Engineer: A phenylalanine on one of the target's helices stands out at this site, with charged residues nearby. The target is a putative acetyltransferase from Vibrio, possibly just one domain of it.

Target sequence: MDTVITTLNDSDKDNVFDLLTDPGVMRFLGPRRALTLAEAEEWFESAQFEKDRFPFRCAKSGELVGFCGMKIIEGKRDFGYFIRKKFWGKGLAKQMCQLALSQLSRRYDLSTFHIFIAENNIASQKVAQSLGWVKQKPYQNDHESGHLYQIVQE

Starting minibinder: MSPREFLRKFRRYFNQLPREARREFFRLLREAASSEDDSELVREMARVIKRSFGPEEAEEFMELVREFLRYARSRDV

This is the structural model for those sequences.
């Protein structure tokens, strides 16, 4: 299955809500809880103006898959992804990271990206390993313990 | 003002911008939301807004721009 970087439009609103109100999707993101519909609506309105975090579409169906990219959070270049549950287990996380990082490498030194993966987030650890990101020292954020990972570029 | 309320008002003003001004404003806002130092970008947005709105509306829209930037930066997702 292939995915492509796209632009967010009003027809994507319900799929953004599907994504952000899913407690499984949000378990390791942001507040570590599903957003309310009101919060997801607010998120949707502001997300259209983010230049470094990309919406992704299924190349075949045109359906919104999720988001991947970088946002400044607490002064850090926080890199991550979130994918609607129906698209899990299809190799899309790795593909989205590759496409997003290809775009971001034009503007940023990718080794400066802050990539935190919780100790019990096994799926994301496997994605990081498949991308060749280097596991760093243990790290504790405000929510949980895990490790930082670093993107290595030549 | 709640995020829902100010975002609704923000979108209303944004959609009232003429097409050329709206495109320029959109570019500036996206840069400002991603920058650590947005002071020059905010001044450029103010110039775009003042060309398109009367003084009262321009001041209100600029207040909403500042609220938008604070909101966008405060999100943890």
């Amino acid at each position: 299955m292939d995915t492509v970087i796209t632009t967010l439009n009003d027809s994507d609103k319900d799929n953004v809500f599907d994504l952000l109100t899913d407690p499984g999707v949000m378990r390791f993101l942001g507040p570590r809880r599903a957003l309310t519909l009101a919060e997801a609506e607010e998120w949707f309105e502001s997300a259209q103006f983010e230049k470094d975090r990309f919406p992704f579409r299924c190349a075949k169906s045109g359906e919104l898959v999720g988001f991947c990219g970088m946002k400044i959070i607490e002064g850090k270049r926080d890199f991550g992804y979130f994918i609607r549950k129906k698209f899990w287990g299809k190799g899309l996380a790795k593909q989205m990271c590759q496409l997003a990082l290809s775009q971001l490498s034009r503007r940023y030194d990718l080794s400066t990206f802050h990539i935190f993966i919780a100790e019990n987030n096994i799926a994301s650890q496997k994605v990081a390993q498949s991308l060749g990101w280097v596991k760093q020292k243990p790290y504790q954020n405000d929510h949980e313990s895990g490790h930082l990972y670093q993107i290595v570029q030549e | 003002m709640s995020p829902r309320e100010f975002l609704r008002k923000f979108r209303r003003y944004f959609n009232q911008l003429p097409r050329e001004a709206r495109r320029e404003f959109f570019r500036l806002l996206r840069e400002a939301a991603s920058s650590e130092d947005d002071s020059e970008l905010v001044r450029e947005m103010a110039r775009v807004i003042k060309r398109s709105f009367g003084p009262e509306e321009a001041e209100e829209f600029m207040e909403l721009v500042r609220e938008f930037l604070r909101y966008a930066r405060s999100r943890d997702v």

Analyst: Every structure and outcome here is an in silico prediction, with nothing measured. That phenylalanine is target F49, initially surrounded by binder F10, F14, F26, L29, R30 and F68. The binder's first helix also meets target E41, E42 and E45, while its tail reaches target W43.

Engineer: What comes of the binder mutations A33L and S34A?

Analyst: Predicted affinity is higher, and this variant becomes the incumbent. In the second helix, A33 has no steady contact, whereas L33 reaches target F49. A34 lies against target K51 as serine does. Extra nonpolar contact plausibly outweighs Y71 losing hold of target E42, though neither mutation is tested alone.

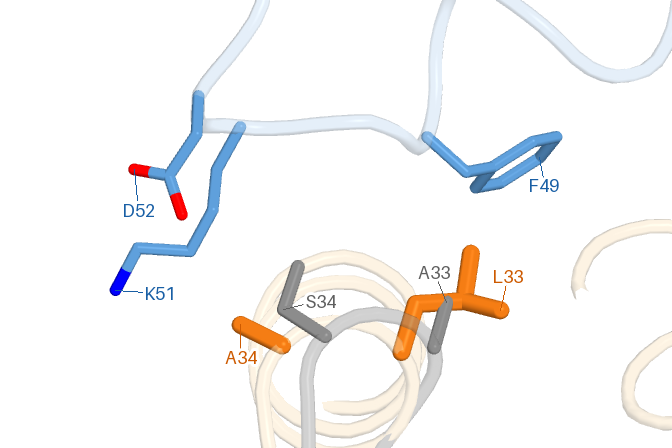
S34A and A33L near target F49, K51 and D52, with old side chains gray, new ones orange and target residues blue. The close-ups each come from a single predicted structure, whose polar contacts are dashed; the text goes by what most predictions agree on, which may be fewer bonds.

Engineer: And R4Y with F68T?

Analyst: That is expected to be a much weaker binder. It has no reliable placement, so its new contacts are unknown. In the incumbent, R4 hydrogen-bonds with target E42 through backbone, and F68, in the fourth helix, covers target S46 and F49. Small, polar threonine probably cannot replace that ring.

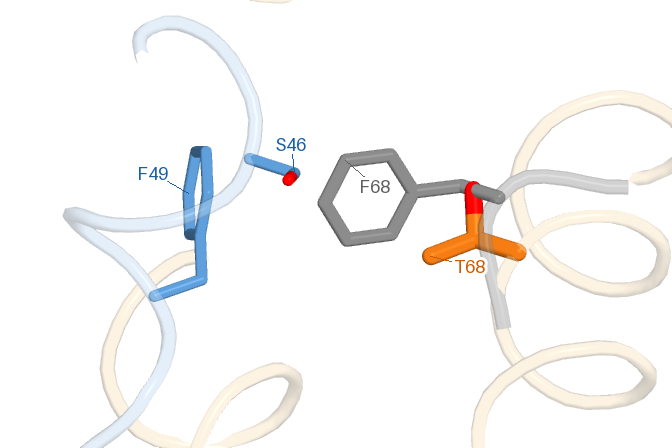
F68T laid onto the earlier pose, beside target S46 and F49.

Engineer: How about F10G, L29Y and F68R?

Analyst: Predicted affinity is far lower, with no dependable pose. All the original side chains touch target F49. Glycine removes a ring, tyrosine adds bulk and arginine brings charge, so any could spoil that nonpolar pocket.

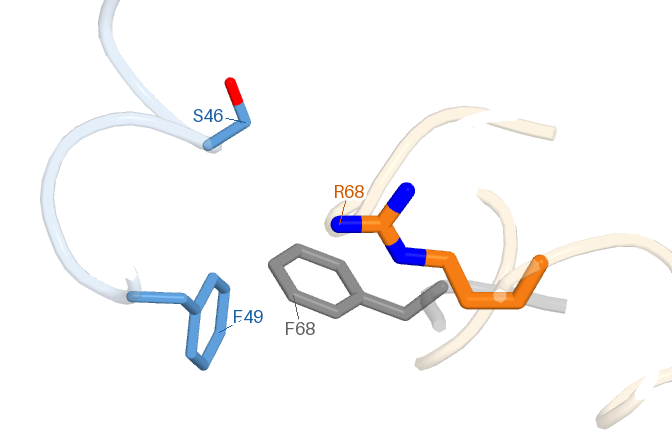
F68R beside target S46 and F49.

Engineer: Suppose R11Y accompanies F68L.

Analyst: The expectation is much weaker binding, and the docking is uncertain. R11 gives up its salt bridge to target E45, while leucine keeps position 68 nonpolar but lacks a flat face. Losing that ring is a recurring suspect, though always alongside other mutations.

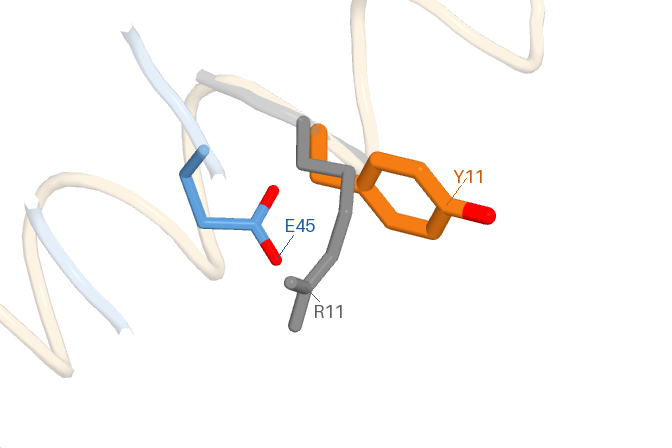
R11Y laid onto the earlier pose, near target E45.

Engineer: What about L7Y plus R75L?

Analyst: Predicted affinity falls sharply, and no convincing complex emerges. In the incumbent, L7 rests on target E42. R75, in the tail, lies against target W43, hydrogen-bonds to S46 and pairs with E50. Leucine cannot make those polar links, and tyrosine may crowd position 7.

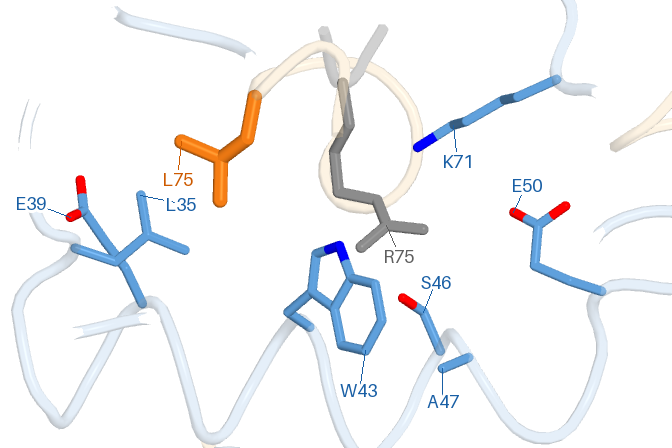
R75L among target residues including W43, S46, E50 and K71.

Engineer: Where do R11M and Y71A lead?

Analyst: To lower predicted affinity. Methionine only grazes target E45 and Q48, where arginine forms a salt bridge to E45, and alanine loses tyrosine's contact with target S46. R75 also leaves target W43. New links elsewhere, including binder E36 to target R77, apparently do not compensate.

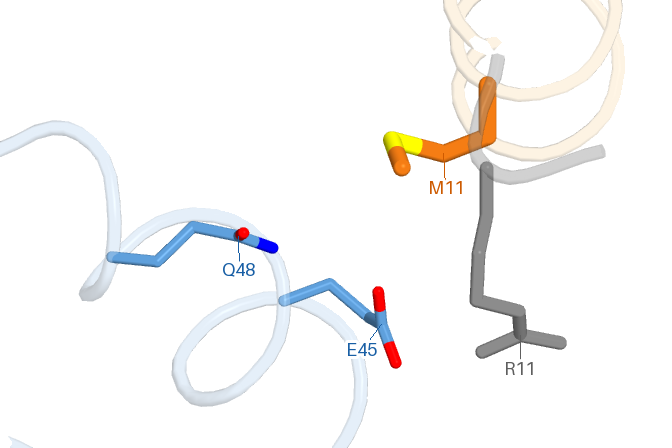
R11M near target E45 and Q48.

Engineer: Consider F26L, R30L and E31L.

Analyst: This variant is expected to bind far more weakly, and its position is unresolved. In the incumbent's second helix, F26 and R30 press on target F49, R30 also flanks target K51, and E31 pairs with that lysine. Leucines remove both ring and charges, suggesting that nonpolar character alone is insufficient here.

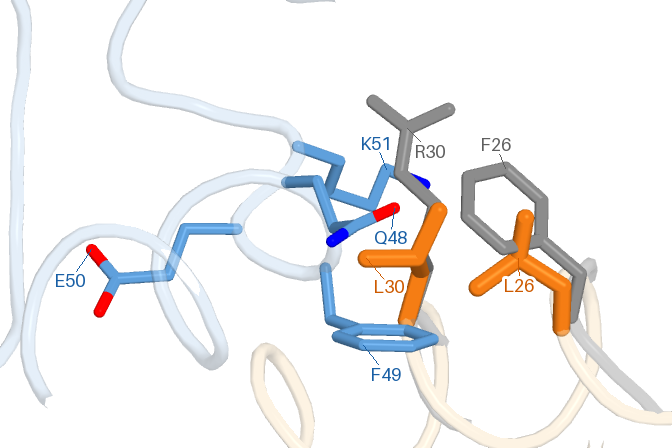
R30L and F26L laid onto the earlier pose, beside target Q48, F49, E50 and K51.

Engineer: What happens with R4F, F10L and R75A?

Analyst: Predicted affinity is much lower, without a trustworthy pose. The variant changes R4 beside target E42, shrinks F10 beside target F49 and removes R75's reach toward target W43, S46 and E50. Their shares cannot be separated.

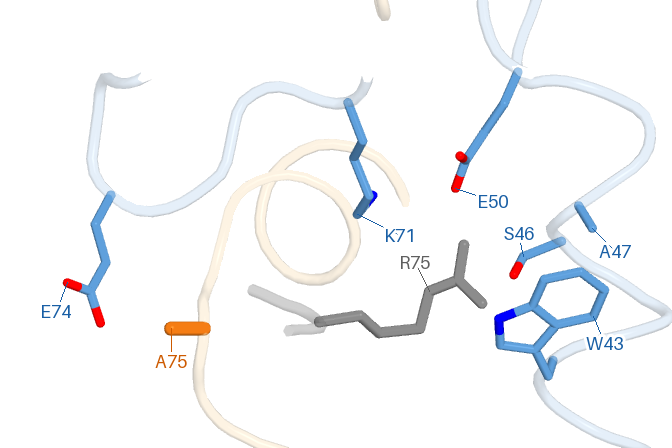
R75A laid onto the earlier pose, near target W43, S46, E50 and K71.

Engineer: And F14Y together with L29I?

Analyst: The pair is expected to make a stronger binder and takes over as incumbent. Both positions touch target F49 before and after, one staying aromatic and the other aliphatic. V77 additionally meets target F82. A subtly better fit is possible, but the contacts do not settle the cause.

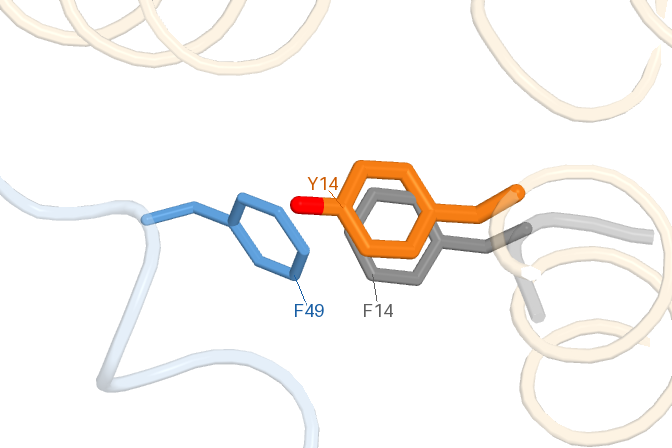
F14Y beside target F49.

Engineer: How do L7I and E31D fare?

Analyst: Predicted affinity is essentially unchanged, so the incumbent stays. I7 keeps leucine's contact with target E42 and adds E45. The shorter D31 retains the salt bridge to target K51 but loses the one to R107. Gains and losses may cancel.

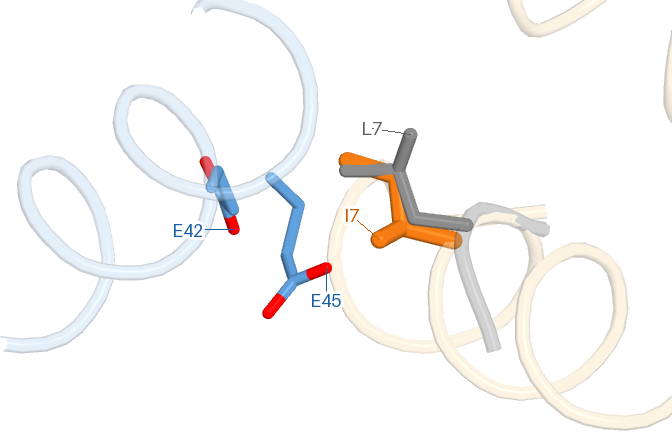
L7I beside target E42 and E45.

Engineer: What of R30K with V77A?

Analyst: A far weaker binder is expected, with no credible placement. Besides touching target F49 and K51, R30 hydrogen-bonds to the backbone of target Q48, which lysine may not reproduce despite its matching charge. Alanine also trims the terminal valine that nestles against target L29 and F82.

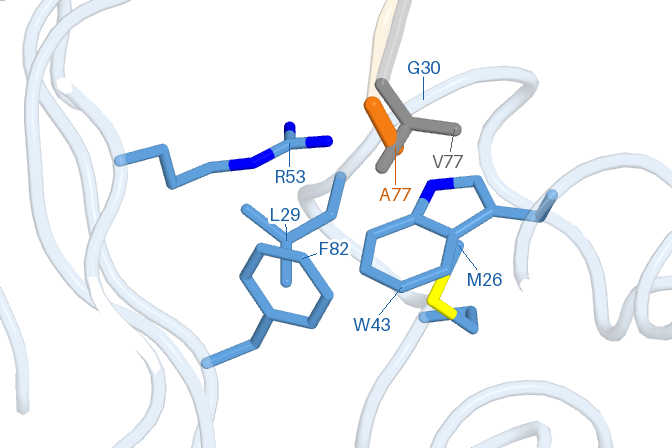
V77A among target residues including L29, W43, R53 and F82.

Engineer: Take L7I, R11L and E31D.

Analyst: Predicted affinity rises, and the incumbent now carries all three. I7 still meets target E42, and D31 pairs with target K51. Since those mutations together are neutral, R11L makes the difference in this background. It trades salt bridges to target D10 and E45 for packing against E45 and F49. Reaching F49, which the earlier methionine does not do, probably repays the lost charge.

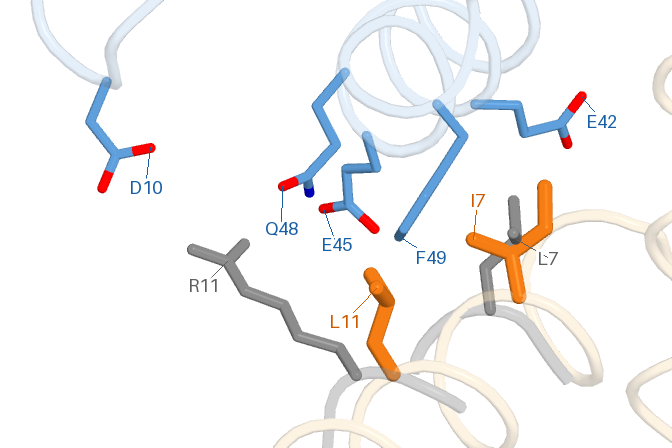
R11L and L7I near target D10, E42, E45, Q48 and F49.

Engineer: What follows from F25V, R30G and Y71F?

Analyst: Weaker predicted binding. Position 25 has no steady target contact either way, and F71 settles against target E42, which tyrosine only brushes. Glycine, however, gives up most of R30's contact with target F49 and K51, making it the likeliest cause.

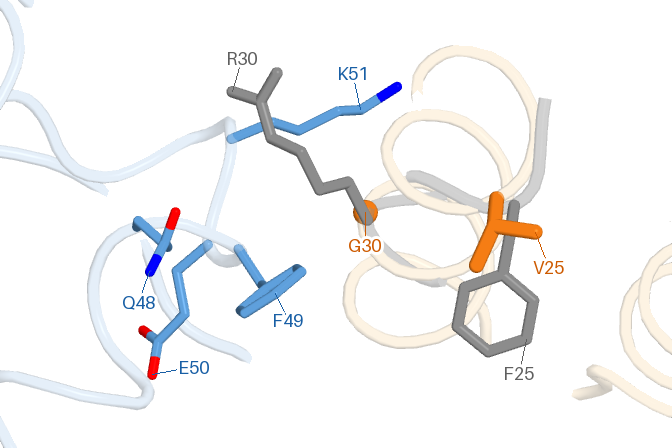
R30G and F25V near target Q48, F49, E50 and K51.

Engineer: And R27D with S35D?

Analyst: Predicted affinity drops steeply, and the pose is unreliable. Neither original residue touches the target steadily, so contacts do not explain this. Added negative charge might disturb the binder's fold or repel the site's glutamates.

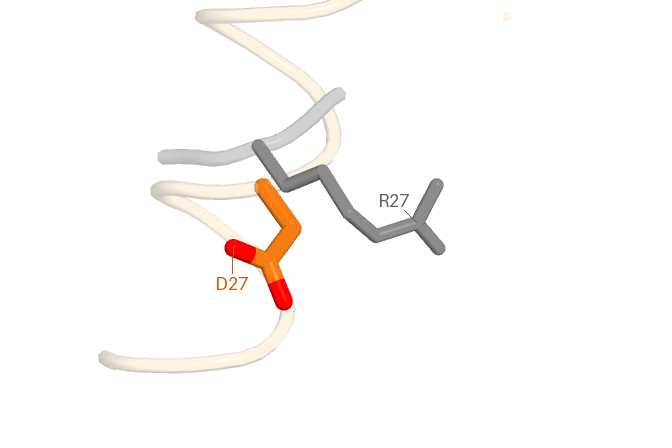
R27D laid onto the earlier pose, with no target residue close enough to draw.

Engineer: How about Y71L, A72S and R73T?

Analyst: Expect a much weaker binder, with no well-defined complex. In the incumbent, Y71 skims target E42, W43 and S46, A72 makes a backbone hydrogen bond with target K71, and R73 grazes target I72. Those light contacts explain little, but serine and threonine could loosen the helix leading into the tail.

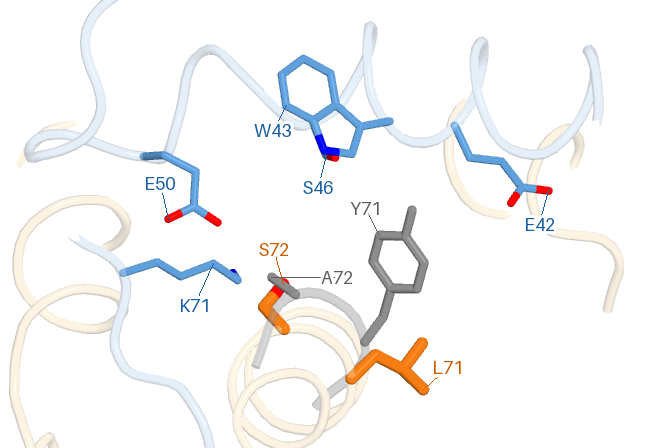
Y71L and A72S laid onto the earlier pose, near target E42, W43, S46, E50 and K71.

Engineer: What do L33V, A72I and R73K give?

Analyst: Higher predicted affinity, and a new incumbent. V33 keeps contact with target F49 and adds E50. Binder I72 preserves the backbone bond to target K71, while K73 packs against target I72 and bonds backbone to backbone with target E74. Y71 gains a hydrogen bond to target E42, although R75 loses its bridge to target E50 and L11 leaves target E45. Better seating of the helix end may contribute, but no mutation is isolated.

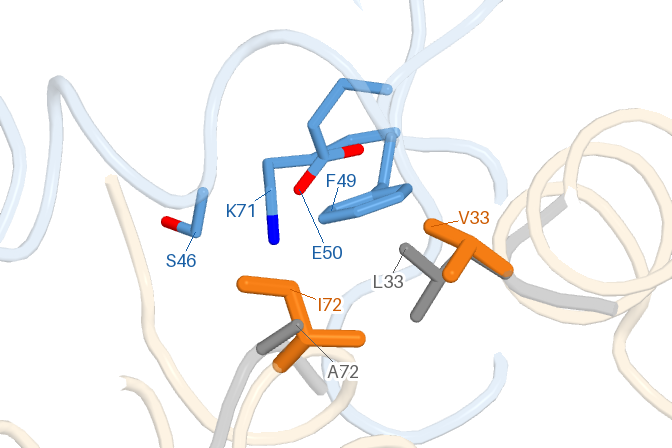
L33V and A72I near target S46, F49, E50 and K71.

Engineer: Which design is best overall?

Analyst: This incumbent, with a confidently modelled interface and far higher predicted affinity than the start. It carries L7I, R11L, F14Y, L29I, E31D, L33V, S34A, A72I and R73K.

Final sequence: MSPREFIRKFLRYYNQLPREARREFFRLIRDAVASEDDSELVREMARVIKRSFGPEEAEEFMELVREFLRYIKSRDV

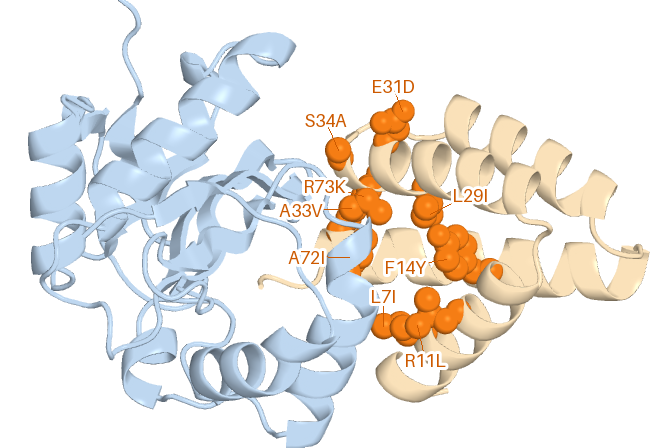
The whole final complex, with the target pale blue, the binder pale orange and side chains that differ from the start as orange spheres.

Engineer: So what does this target want?

Analyst: The predictions favor enclosing target F49 with aromatic binder residues at 10, 14, 26 and 68 and aliphatic ones at 11, 29 and 33. Around that pocket, they favor arginines at 4 and 8 facing target E41 and E45, R30 reaching target Q48's backbone, and an acid at 31 for target K51. At the far end, the favored design keeps Y71 on target E42, R75 against target W43 and S46, V77 on target L29, and backbone bonds to target K71 and E74.

On the evidence of combined mutations, the predictions argue against stripping the pocket's rings, replacing R30 or R75, or adding acids at 27 and 35.